Researcher: The site we have to bind is mostly beta strand, with glutamates and lysines set among leucines, isoleucines and valines. A binder has to satisfy charges, greasy side chains and backbone hydrogen bonds all at once. The protein is a TonB-dependent receptor from Bacteroidia, possibly just one domain of it, and the binder is a nanobody.

The target: MRTFLIATIAMMLTISASATEKEKNTTVSESESSSVMVISGTITDSLTGEPLAGVEVQIEGAGVKSYTNFDGNFTFKDLTPGEYKLVTSYISYDKATEPLILNERETKVKIELENSK

The starting nanobody: QVQLQESGGGLVQAGGSLRLSCAASGRTFSIYSMGWFRQAPGKEREFVATVSWRSGSTVYADFVKGRFTLSRDNAKNMVYLQMNSLKPEDTAVYYCGANDIRILTSSLSEIKYWGQGTQVTVSS

Modelled complex:
Amino acid sequence: MRTFLIATIAMMLTISASATEKEKNTTVSESESSSVMVISGTITDSLTGEPLAGVEVQIEGAGVKSYTNFDGNFTFKDLTPGEYKLVTSYISYDKATEPLILNERETKVKIELENSK
Amino acid sequence: QVQLQESGGGLVQAGGSLRLSCAASGRTFSIYSMGWFRQAPGKEREFVATVSWRSGSTVYADFVKGRFTLSRDNAKNMVYLQMNSLKPEDTAVYYCGANDIRILTSSLSEIKYWGQGTQVTVSS
């Protein structure tokens, strides 16, 4: 029963995609520009809260990567809706891999990395 | 399994204040973050604020900055949303949400556990 309810929630998300599929019967005039998703975020040390510069951030599934700036910030633009993985890599820190679902125009995140030592 | 229960909603005049509470029970050790979302009549549910269970670090929606403060009490498995300078536009059902992934996120799709909601009504 709970598995069915979870599938129903996912089906409601796919119902949004199904509404898009219903558009296949009318035309494919959904502009790719209106599907642009942005994710931005900050990466910090989990113990100190200090921003971490130079952290490699990769969006698996979109084939893009970036590095955090001096304030620990990163941004990815021009992403399409979908399911991805957010992968962060930084020397002396545990690698973080987390699911990332983009279905909103803007998503804010904060990632707290654990020092390996 | 985590259960979330909101409280503290009610009717308040514009300019007033209200404090919402969310209590977590069950397998609370799996919670990474807890936060608040809201849904006004006829609108989609939207992110308000979230806080890290581990660090106390927060993320706020842009519209909330300066008026609402999110805090936590790990010993009681509680989060609180202090709402000040309330406006009629803040009228909504406020939902507590929690996830077990290691990201503080504004995304509704990442929330694994939801509360039942508490009504906040701001009259002019």
């Amino acid at each position: 029963m709970r598995t069915f309810l979870i599938a129903t929630i996912a089906m409601m998300l796919t119902i949004s995609a199904s509404a898009t599929e219903k558009e296949k019967n009318t035309t494919v005039s959904e502009s790719e520009s209106s599907s642009v998703m942005v994710i931005s975020g900050t990466i910090t040390d989990s113990l100190t809260g200090e921003p971490l510069a130079g952290v490699e951030v990769q969006i698996e599934g979109a084939g893009v990567k970036s590095y955090t700036n001096f304030d620990g910030n990163f941004t990815f633009k021009d992403l399409t809706p979908g399911e991805y993985k957010l992968v962060t890599s930084y020397i002396s820190y545990d690698k973080a891999t987390e699911p990332l679902i983009l279905n909103e125009r803007e998503t804010k995140v904060k990632i707290e990395l654990e020092n390996s030592k | 399994q985590v259960q979330l229960q909101e409280s503290g909603g009610g009717l308040v005049q514009a300019g007033g204040s209200l404090r919402l509470s969310c209590a977590a029970s069950g397998r609370t050790f799996s919670i990474y973050s807890m936060g608040w979302f809201r849904q006004a009549p006829g609108k989609e549910r939207e992110f308000v604020a979230t806080v890290s269970w581990r660090s106390g670090s927060t993320v706020y929606a842009d519209f909330v900055k300066g008026r609402f403060t999110l805090s936590r009490d790990n010993a009681k498995n509680m989060v609180y949303l202090q709402m000040n300078s309330l406006k009629p536009e803040d009228t909504a059902v406020y939902y507590c949400g929690a996830n077990d992934i290691r990201i503080l996120t504004s995304s509704l799709s990442e929330i694994k556990y939801w509360g039942q909601g508490t009504q906040v009504t701001v009259s002019s």

How do they fit together?

Modeller: Every structure here, and every gain, loss or tie, is a computed estimate rather than a measurement. Numbering runs sequentially along each chain, with no antibody scheme. The binder's CDR3 lies along a target strand, its Leu104 and Ser106 pairing backbone to backbone with the target's Lys110 and Lys108. CDR2 and the adjoining framework also meet those lysines, while CDR1 and CDR2 hydrogen-bond to the target's Glu112.

Researcher: With methionine in place of Ser52 and leucine in place of Arg54, both in CDR2, is binding tightened or loosened?

Modeller: Greatly loosened, by the look of the prediction. Ser52 hydrogen-bonds to the target's Glu112, and Arg54 forms a salt bridge with its Glu114. The mutant has no reliable pose. Greasy side chains are probably poor partners for those carboxylates, though I can't divide the blame between the swaps.

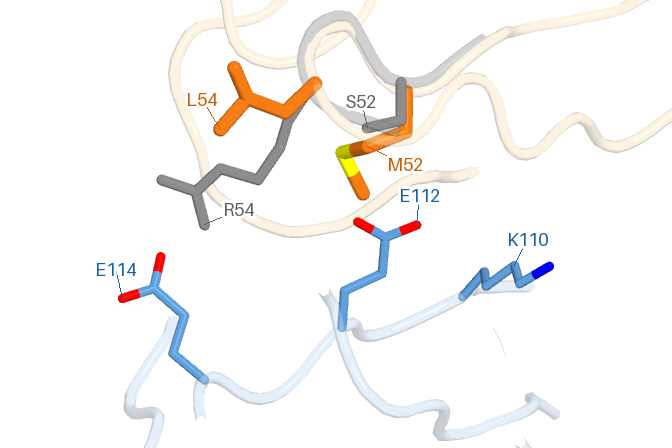
Methionine in place of Ser52 and leucine in place of Arg54, with old side chains gray, new ones orange, and the target's Lys110, Glu112 and Glu114 blue. Only one of the repeated predictions is pictured each time, with dashes for its possible hydrogen bonds; some don't hold up in repeat predictions, and the text doesn't count them.

Researcher: With threonine in place of Val59, also in CDR2, how does the binder compare with the running best, still our starting design?

Modeller: It is predicted to bind far worse. Val59 rests against the target's Lys108 and Lys110, and with threonine the complex can't be placed with confidence. The shape is similar, but a methyl becomes a hydroxyl. I infer that the lysines' hydrocarbon stems favor a nonpolar neighbor.

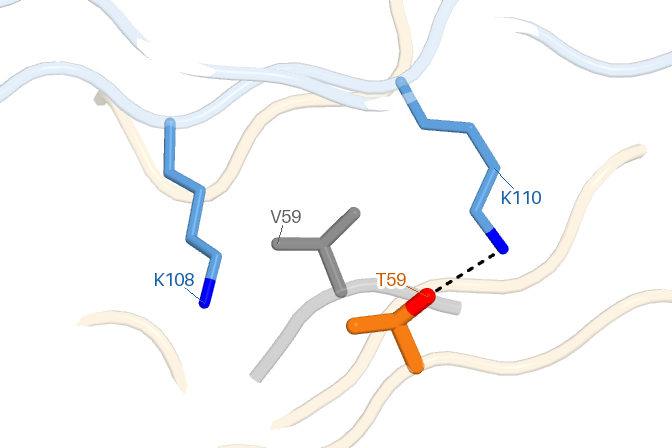
Threonine in place of Val59, with the target's Lys108 and Lys110.

Researcher: Suppose we put glycine in place of Ser107 and asparagine in place of Glu110, both in CDR3. Would that be an upgrade?

Modeller: Yes, a predicted upgrade, and this becomes the running best. Ser107 only grazes the target's Ile101, Glu104 and Thr107, and glycine still brushes the latter two. Asn110, like the glutamate, packs against the target's Ile101 and hydrogen-bonds to its backbone. The gains lie elsewhere: the binder's Ile103 reaches the target's Leu86, and its Thr105 bonds to the backbone of the target's Lys108. Glycine may let the loop settle better, but neither swap can take the credit alone.

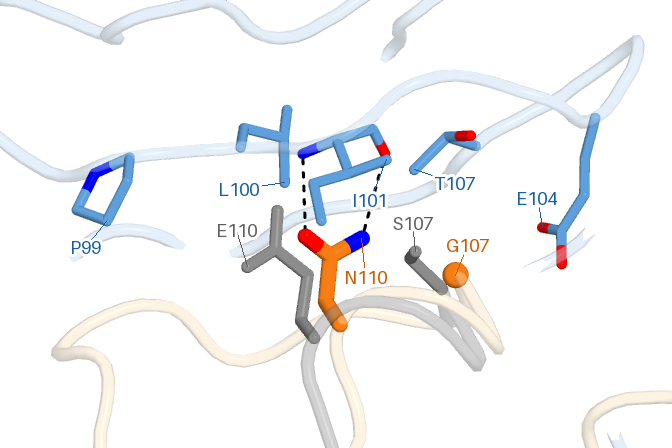
Glycine in place of Ser107 and asparagine in place of Glu110, with the target's Pro99, Leu100, Ile101, Glu104 and Thr107.

Researcher: Does histidine in place of Leu104, in CDR3, tighten or loosen binding?

Modeller: It loosens it sharply, according to the model. Histidine keeps leucine's backbone pairing and packing with the target's Lys110. However, the binder's Thr58 and Tyr60 lose their backbone hydrogen bonds to the target's Lys110 and Lys108, and Val59 comes off that Lys108. Perhaps the polar ring unsettles the neighboring CDR2 stretch.

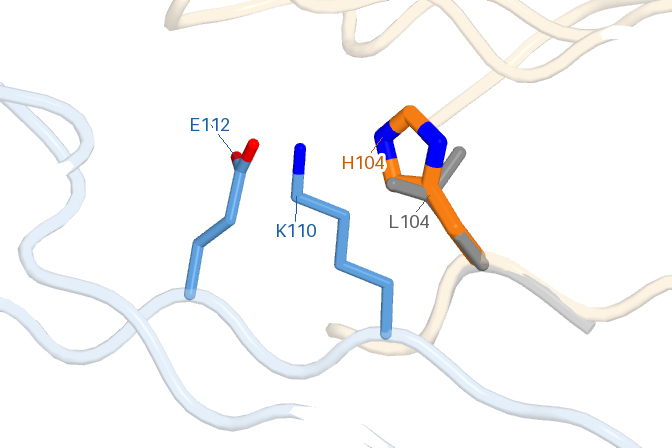
Histidine in place of Leu104, with the target's Lys110 and Glu112.

Researcher: How does a mutant with lysine in place of Ser52 and glycine in place of Asn110 compare with the running best?

Modeller: Its predicted binding is far worse. Ser52's hydroxyl bonds to the target's Glu112, Asn110 holds the target's Ile101, and without them no dependable pose emerges. Lysine could pair with a glutamate in principle, but may be too long here, while glycine has no side chain to pack with. Either could be responsible.

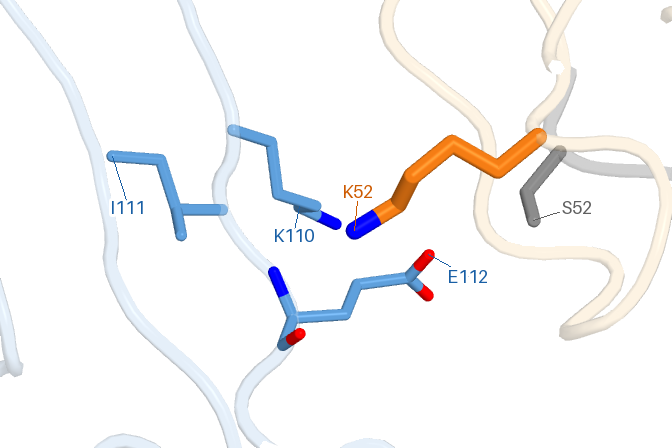
Lysine in place of Ser52, with the mutant laid onto the earlier design's pose beside the target's Lys110, Ile111 and Glu112.

Researcher: Would tyrosine in place of Ile103, in CDR3, be an upgrade?

Modeller: Yes, the prediction makes it an upgrade, and it joins Gly107 and Asn110 in the running best. Isoleucine sits against the target's Leu86, Glu98 and Val109. Tyrosine keeps those, extends to Ile111 and hydrogen-bonds to the backbone of Pro99. The ring seems to fill this largely hydrophobic patch better while finding a polar partner too. That apparently outweighs the hydrogen bonds lost by the binder's Thr58 and Thr105.

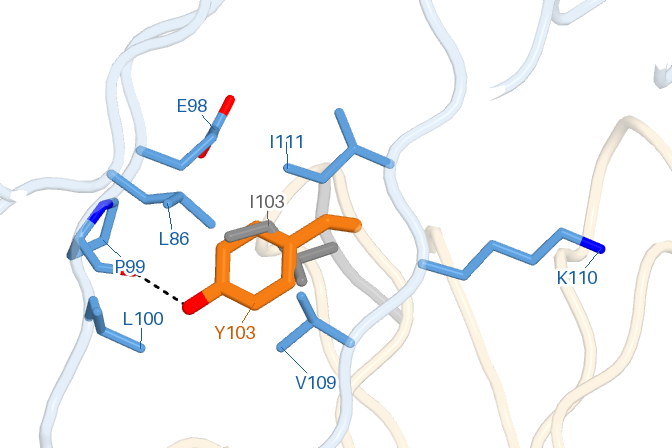
Tyrosine in place of Ile103, with the target's Leu86, Glu98, Pro99, Leu100, Val109, Lys110 and Ile111.

Researcher: With methionine in place of Gly107, is binding tightened or loosened?

Modeller: Much loosened, in the prediction. Where glycine hardly meets the target's Glu104 and Thr107, methionine presses on them and on its Ile101 and Leu102. Meanwhile the binder's Val59 loses the target's Lys108, and Asn110 stops packing against the target's Ile101. The added bulk may buy local contact at the expense of the overall fit.

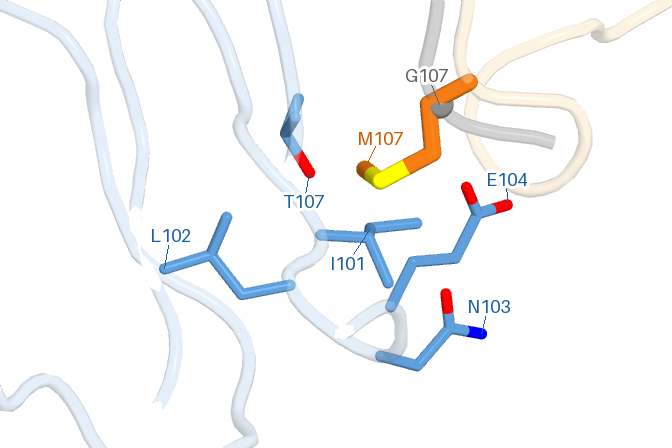
Methionine in place of Gly107, with the target's Ile101, Leu102, Asn103, Glu104 and Thr107.

Researcher: With tyrosine in place of Thr105, in CDR3, how does the binder compare with the running best?

Modeller: It is expected to bind far worse. Threonine only skims the target's Thr107, Lys108 and Val109. Tyrosine packs against the target's Leu100 and Thr107 and bonds to the backbone of its Ile101. But the binder's Ser57 switches from the target's Lys110 to Glu112, Val59 leaves the target's Lys108, and Arg102 loses its backbone bond to the target's Glu98. A large ring amid the paired strand plausibly shifts its neighbors.

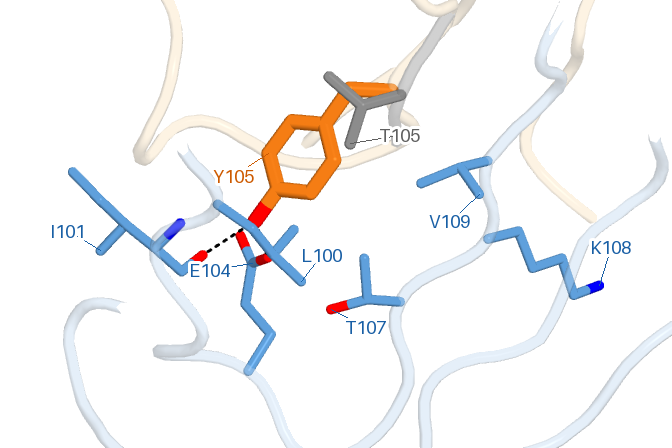
Tyrosine in place of Thr105, with the target's Leu100, Ile101, Glu104, Thr107, Lys108 and Val109.

Researcher: Suppose someone swapped in threonine in place of Gly107. Is that an upgrade?

Modeller: No, a predicted downgrade, though milder than with methionine. Threonine turns glycine's light touch on the target's Glu104 and Thr107 into packing, and the binder's Thr105 and Ser109 gain hydrogen bonds. Yet Val59 lets go of the target's Lys108 and Lys110, and Tyr60 loses its backbone bond to that Lys108. Even modest bulk here seems to cost contacts farther away.

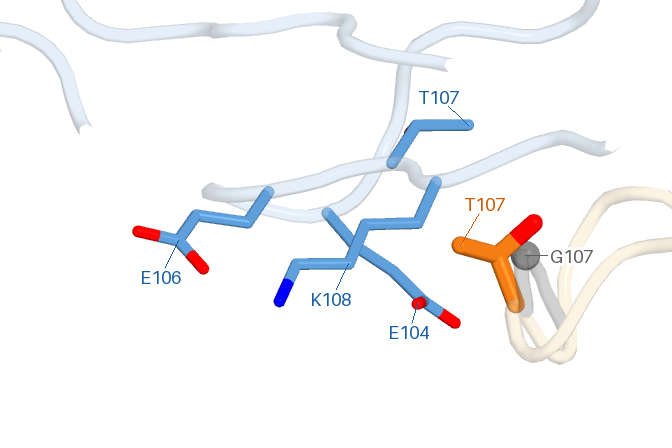
Threonine in place of Gly107, with the target's Glu104, Glu106, Thr107 and Lys108.

Researcher: Now that the binder carries Tyr103, does histidine in place of Leu104 tighten or loosen binding?

Modeller: The model again has it greatly loosened. The pairing and packing with the target's Lys110 survive, and the binder's Ser57 and Thr105 gain hydrogen bonds to the target's Glu112 and Lys108 backbone, respectively. But Val59 and Tyr60 once more lose their hold on that Lys108. The repeat suggests that Leu104 supports contacts beyond its own.

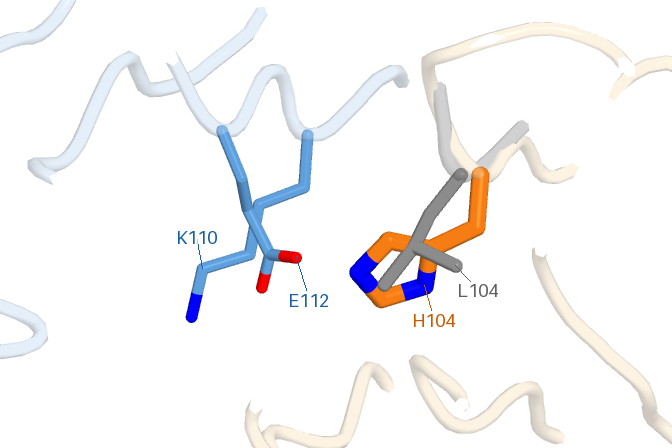
Histidine in place of Leu104 in the Tyr103 design, with the target's Lys110 and Glu112.

Researcher: How does glutamate in place of Leu104, together with arginine in place of Gly107, compare with the running best?

Modeller: Far worse in predicted binding. Leu104 lies against the target's Lys110 and Gly107 near its Glu104, so the new charges look complementary on paper. Still, no credible pose results. Losing leucine's nonpolar surface or crowding the glycine's position could each explain that.

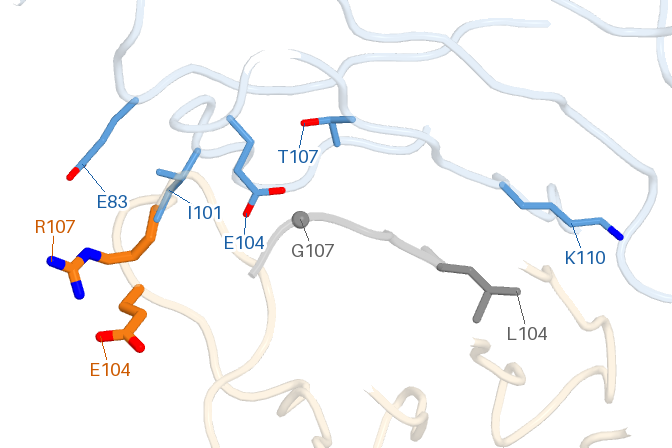
Glutamate in place of Leu104 and arginine in place of Gly107, laid onto the earlier design's pose beside the target's Glu83, Ile101, Glu104, Thr107 and Lys110.

Researcher: Would histidine in place of Ser52, with asparagine in place of Arg102 in CDR3, be an upgrade?

Modeller: No, a large computed downgrade. Ser52 bonds to the target's Glu112, while Arg102 packs and hydrogen-bonds with the target's Glu98 and forms a salt bridge with its Glu114. Neither replacement keeps a stable contact. The binder shifts, and its Tyr32, Arg54 and Ser57 lose their links to the target's Glu112, Glu114 and Lys110. This acidic region probably needs the original polar network, though the swaps can't be separated.

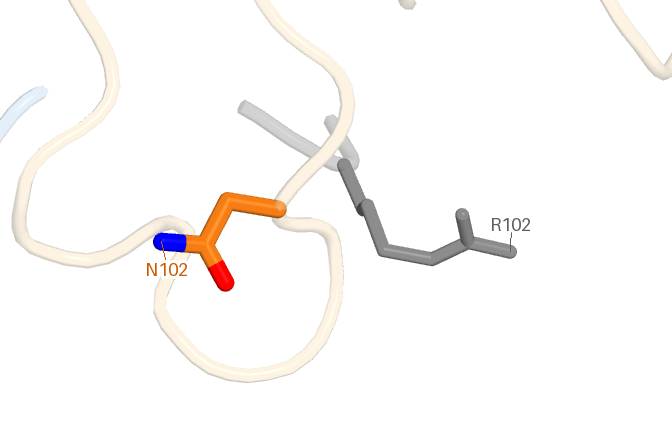
Asparagine in place of Arg102, with the old binder laid onto the new pose and no target residue close enough to draw.

Researcher: With aspartate in place of Leu104 and arginine in place of Gly107, is binding tightened or loosened?

Modeller: Severely loosened, by the look of the model. Leucine's packing against the target's Lys110 and glycine's slight touch on its Glu104 and Thr107 give way to an uncertain pose. A shorter acid doesn't rescue the combination, and there are no new contacts to show why.

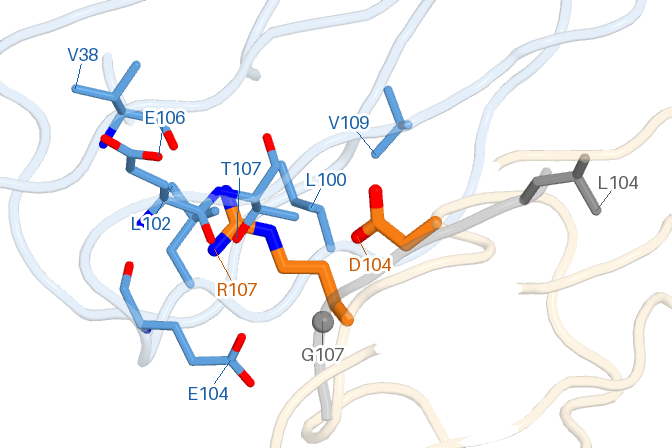
Aspartate in place of Leu104 and arginine in place of Gly107, laid onto the earlier design's pose beside the target's Val38, Leu100, Leu102, Glu104, Glu106, Thr107 and Val109.

Researcher: With isoleucine in place of Leu104 and tyrosine in place of Gly107, how does the binder compare with the running best?

Modeller: It is modelled as binding far worse, with no trustworthy pose. Isoleucine stays hydrophobic, but branches closer to the backbone that pairs with the target's Lys110. Tyrosine puts a ring where glycine just brushes the target. Given methionine and threonine there, I suspect the ring, but isoleucine isn't cleared.

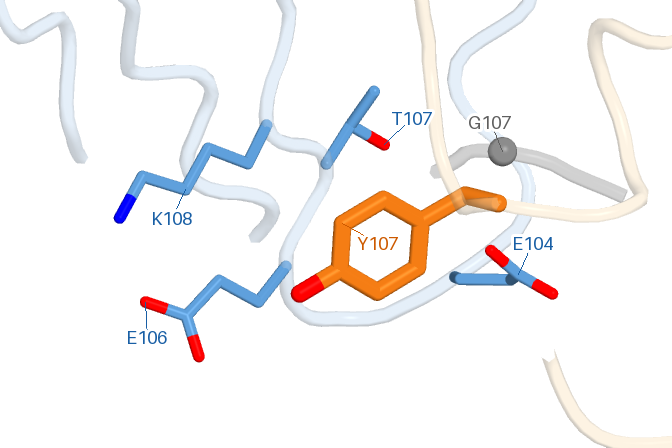
Tyrosine in place of Gly107, with the target's Glu104, Glu106, Thr107 and Lys108.

Researcher: Suppose we put aspartate in place of Asn110. Would that be an upgrade?

Modeller: No, the prediction is more of a wash, so asparagine stays. Aspartate likewise packs against the target's Ile101 and bonds to its backbone. Glutamate does the same in the starting design, so that contact seems to matter more than charge.

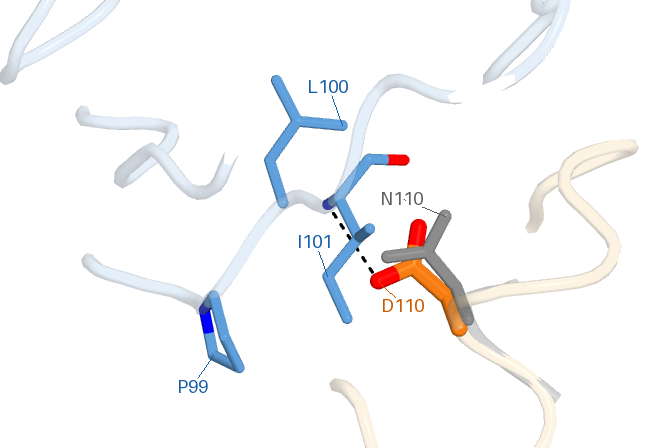
Aspartate in place of Asn110, with the target's Pro99, Leu100 and Ile101.

Researcher: Which design comes out best overall?

Modeller: The one with tyrosine in place of Ile103, glycine in place of Ser107 and asparagine in place of Glu110. It is predicted to bind better than the starting design, with a confidently modelled interface.

Its sequence: QVQLQESGGGLVQAGGSLRLSCAASGRTFSIYSMGWFRQAPGKEREFVATVSWRSGSTVYADFVKGRFTLSRDNAKNMVYLQMNSLKPEDTAVYYCGANDIRYLTSGLSNIKYWGQGTQVTVSS

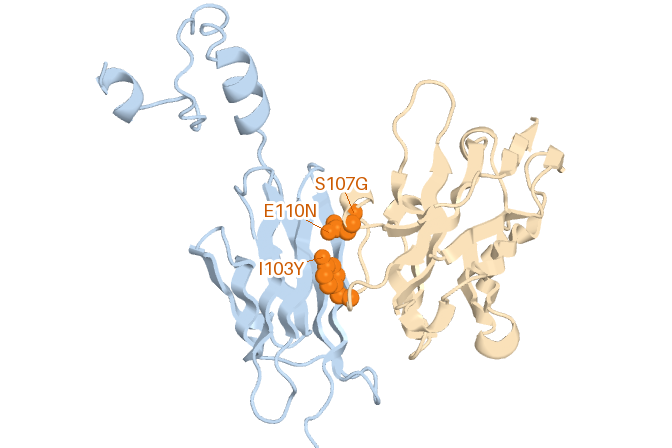
The whole final complex, with the target pale blue, the binder pale orange and the side chains that differ from the start as orange spheres.

Researcher: What does this target want from a binder?

Modeller: The predictions favor a CDR3 paired with the target's strand through Leu104 and Ser106, with Tyr103 covering the hydrophobic patch around the target's Leu86, Val109 and Ile111. They favor nonpolar Val59 and Leu104 against the target's lysines, with Tyr60 and Asp62 securing its Lys108. The best design also offers hydroxyls from Tyr32, Ser52 and Ser55 to the target's Glu112, and Arg54 and Arg102 to its Glu114, though none of these is tested alone.

On the binder, position 107 does best as glycine, threonine beats tyrosine at 105, and asparagine or aspartate serves at 110. The predictions argue against bulk at 105 or 107, polar swaps at 59 or 104, and any new local contact that costs the grip on the target's Lys108 and Lys110.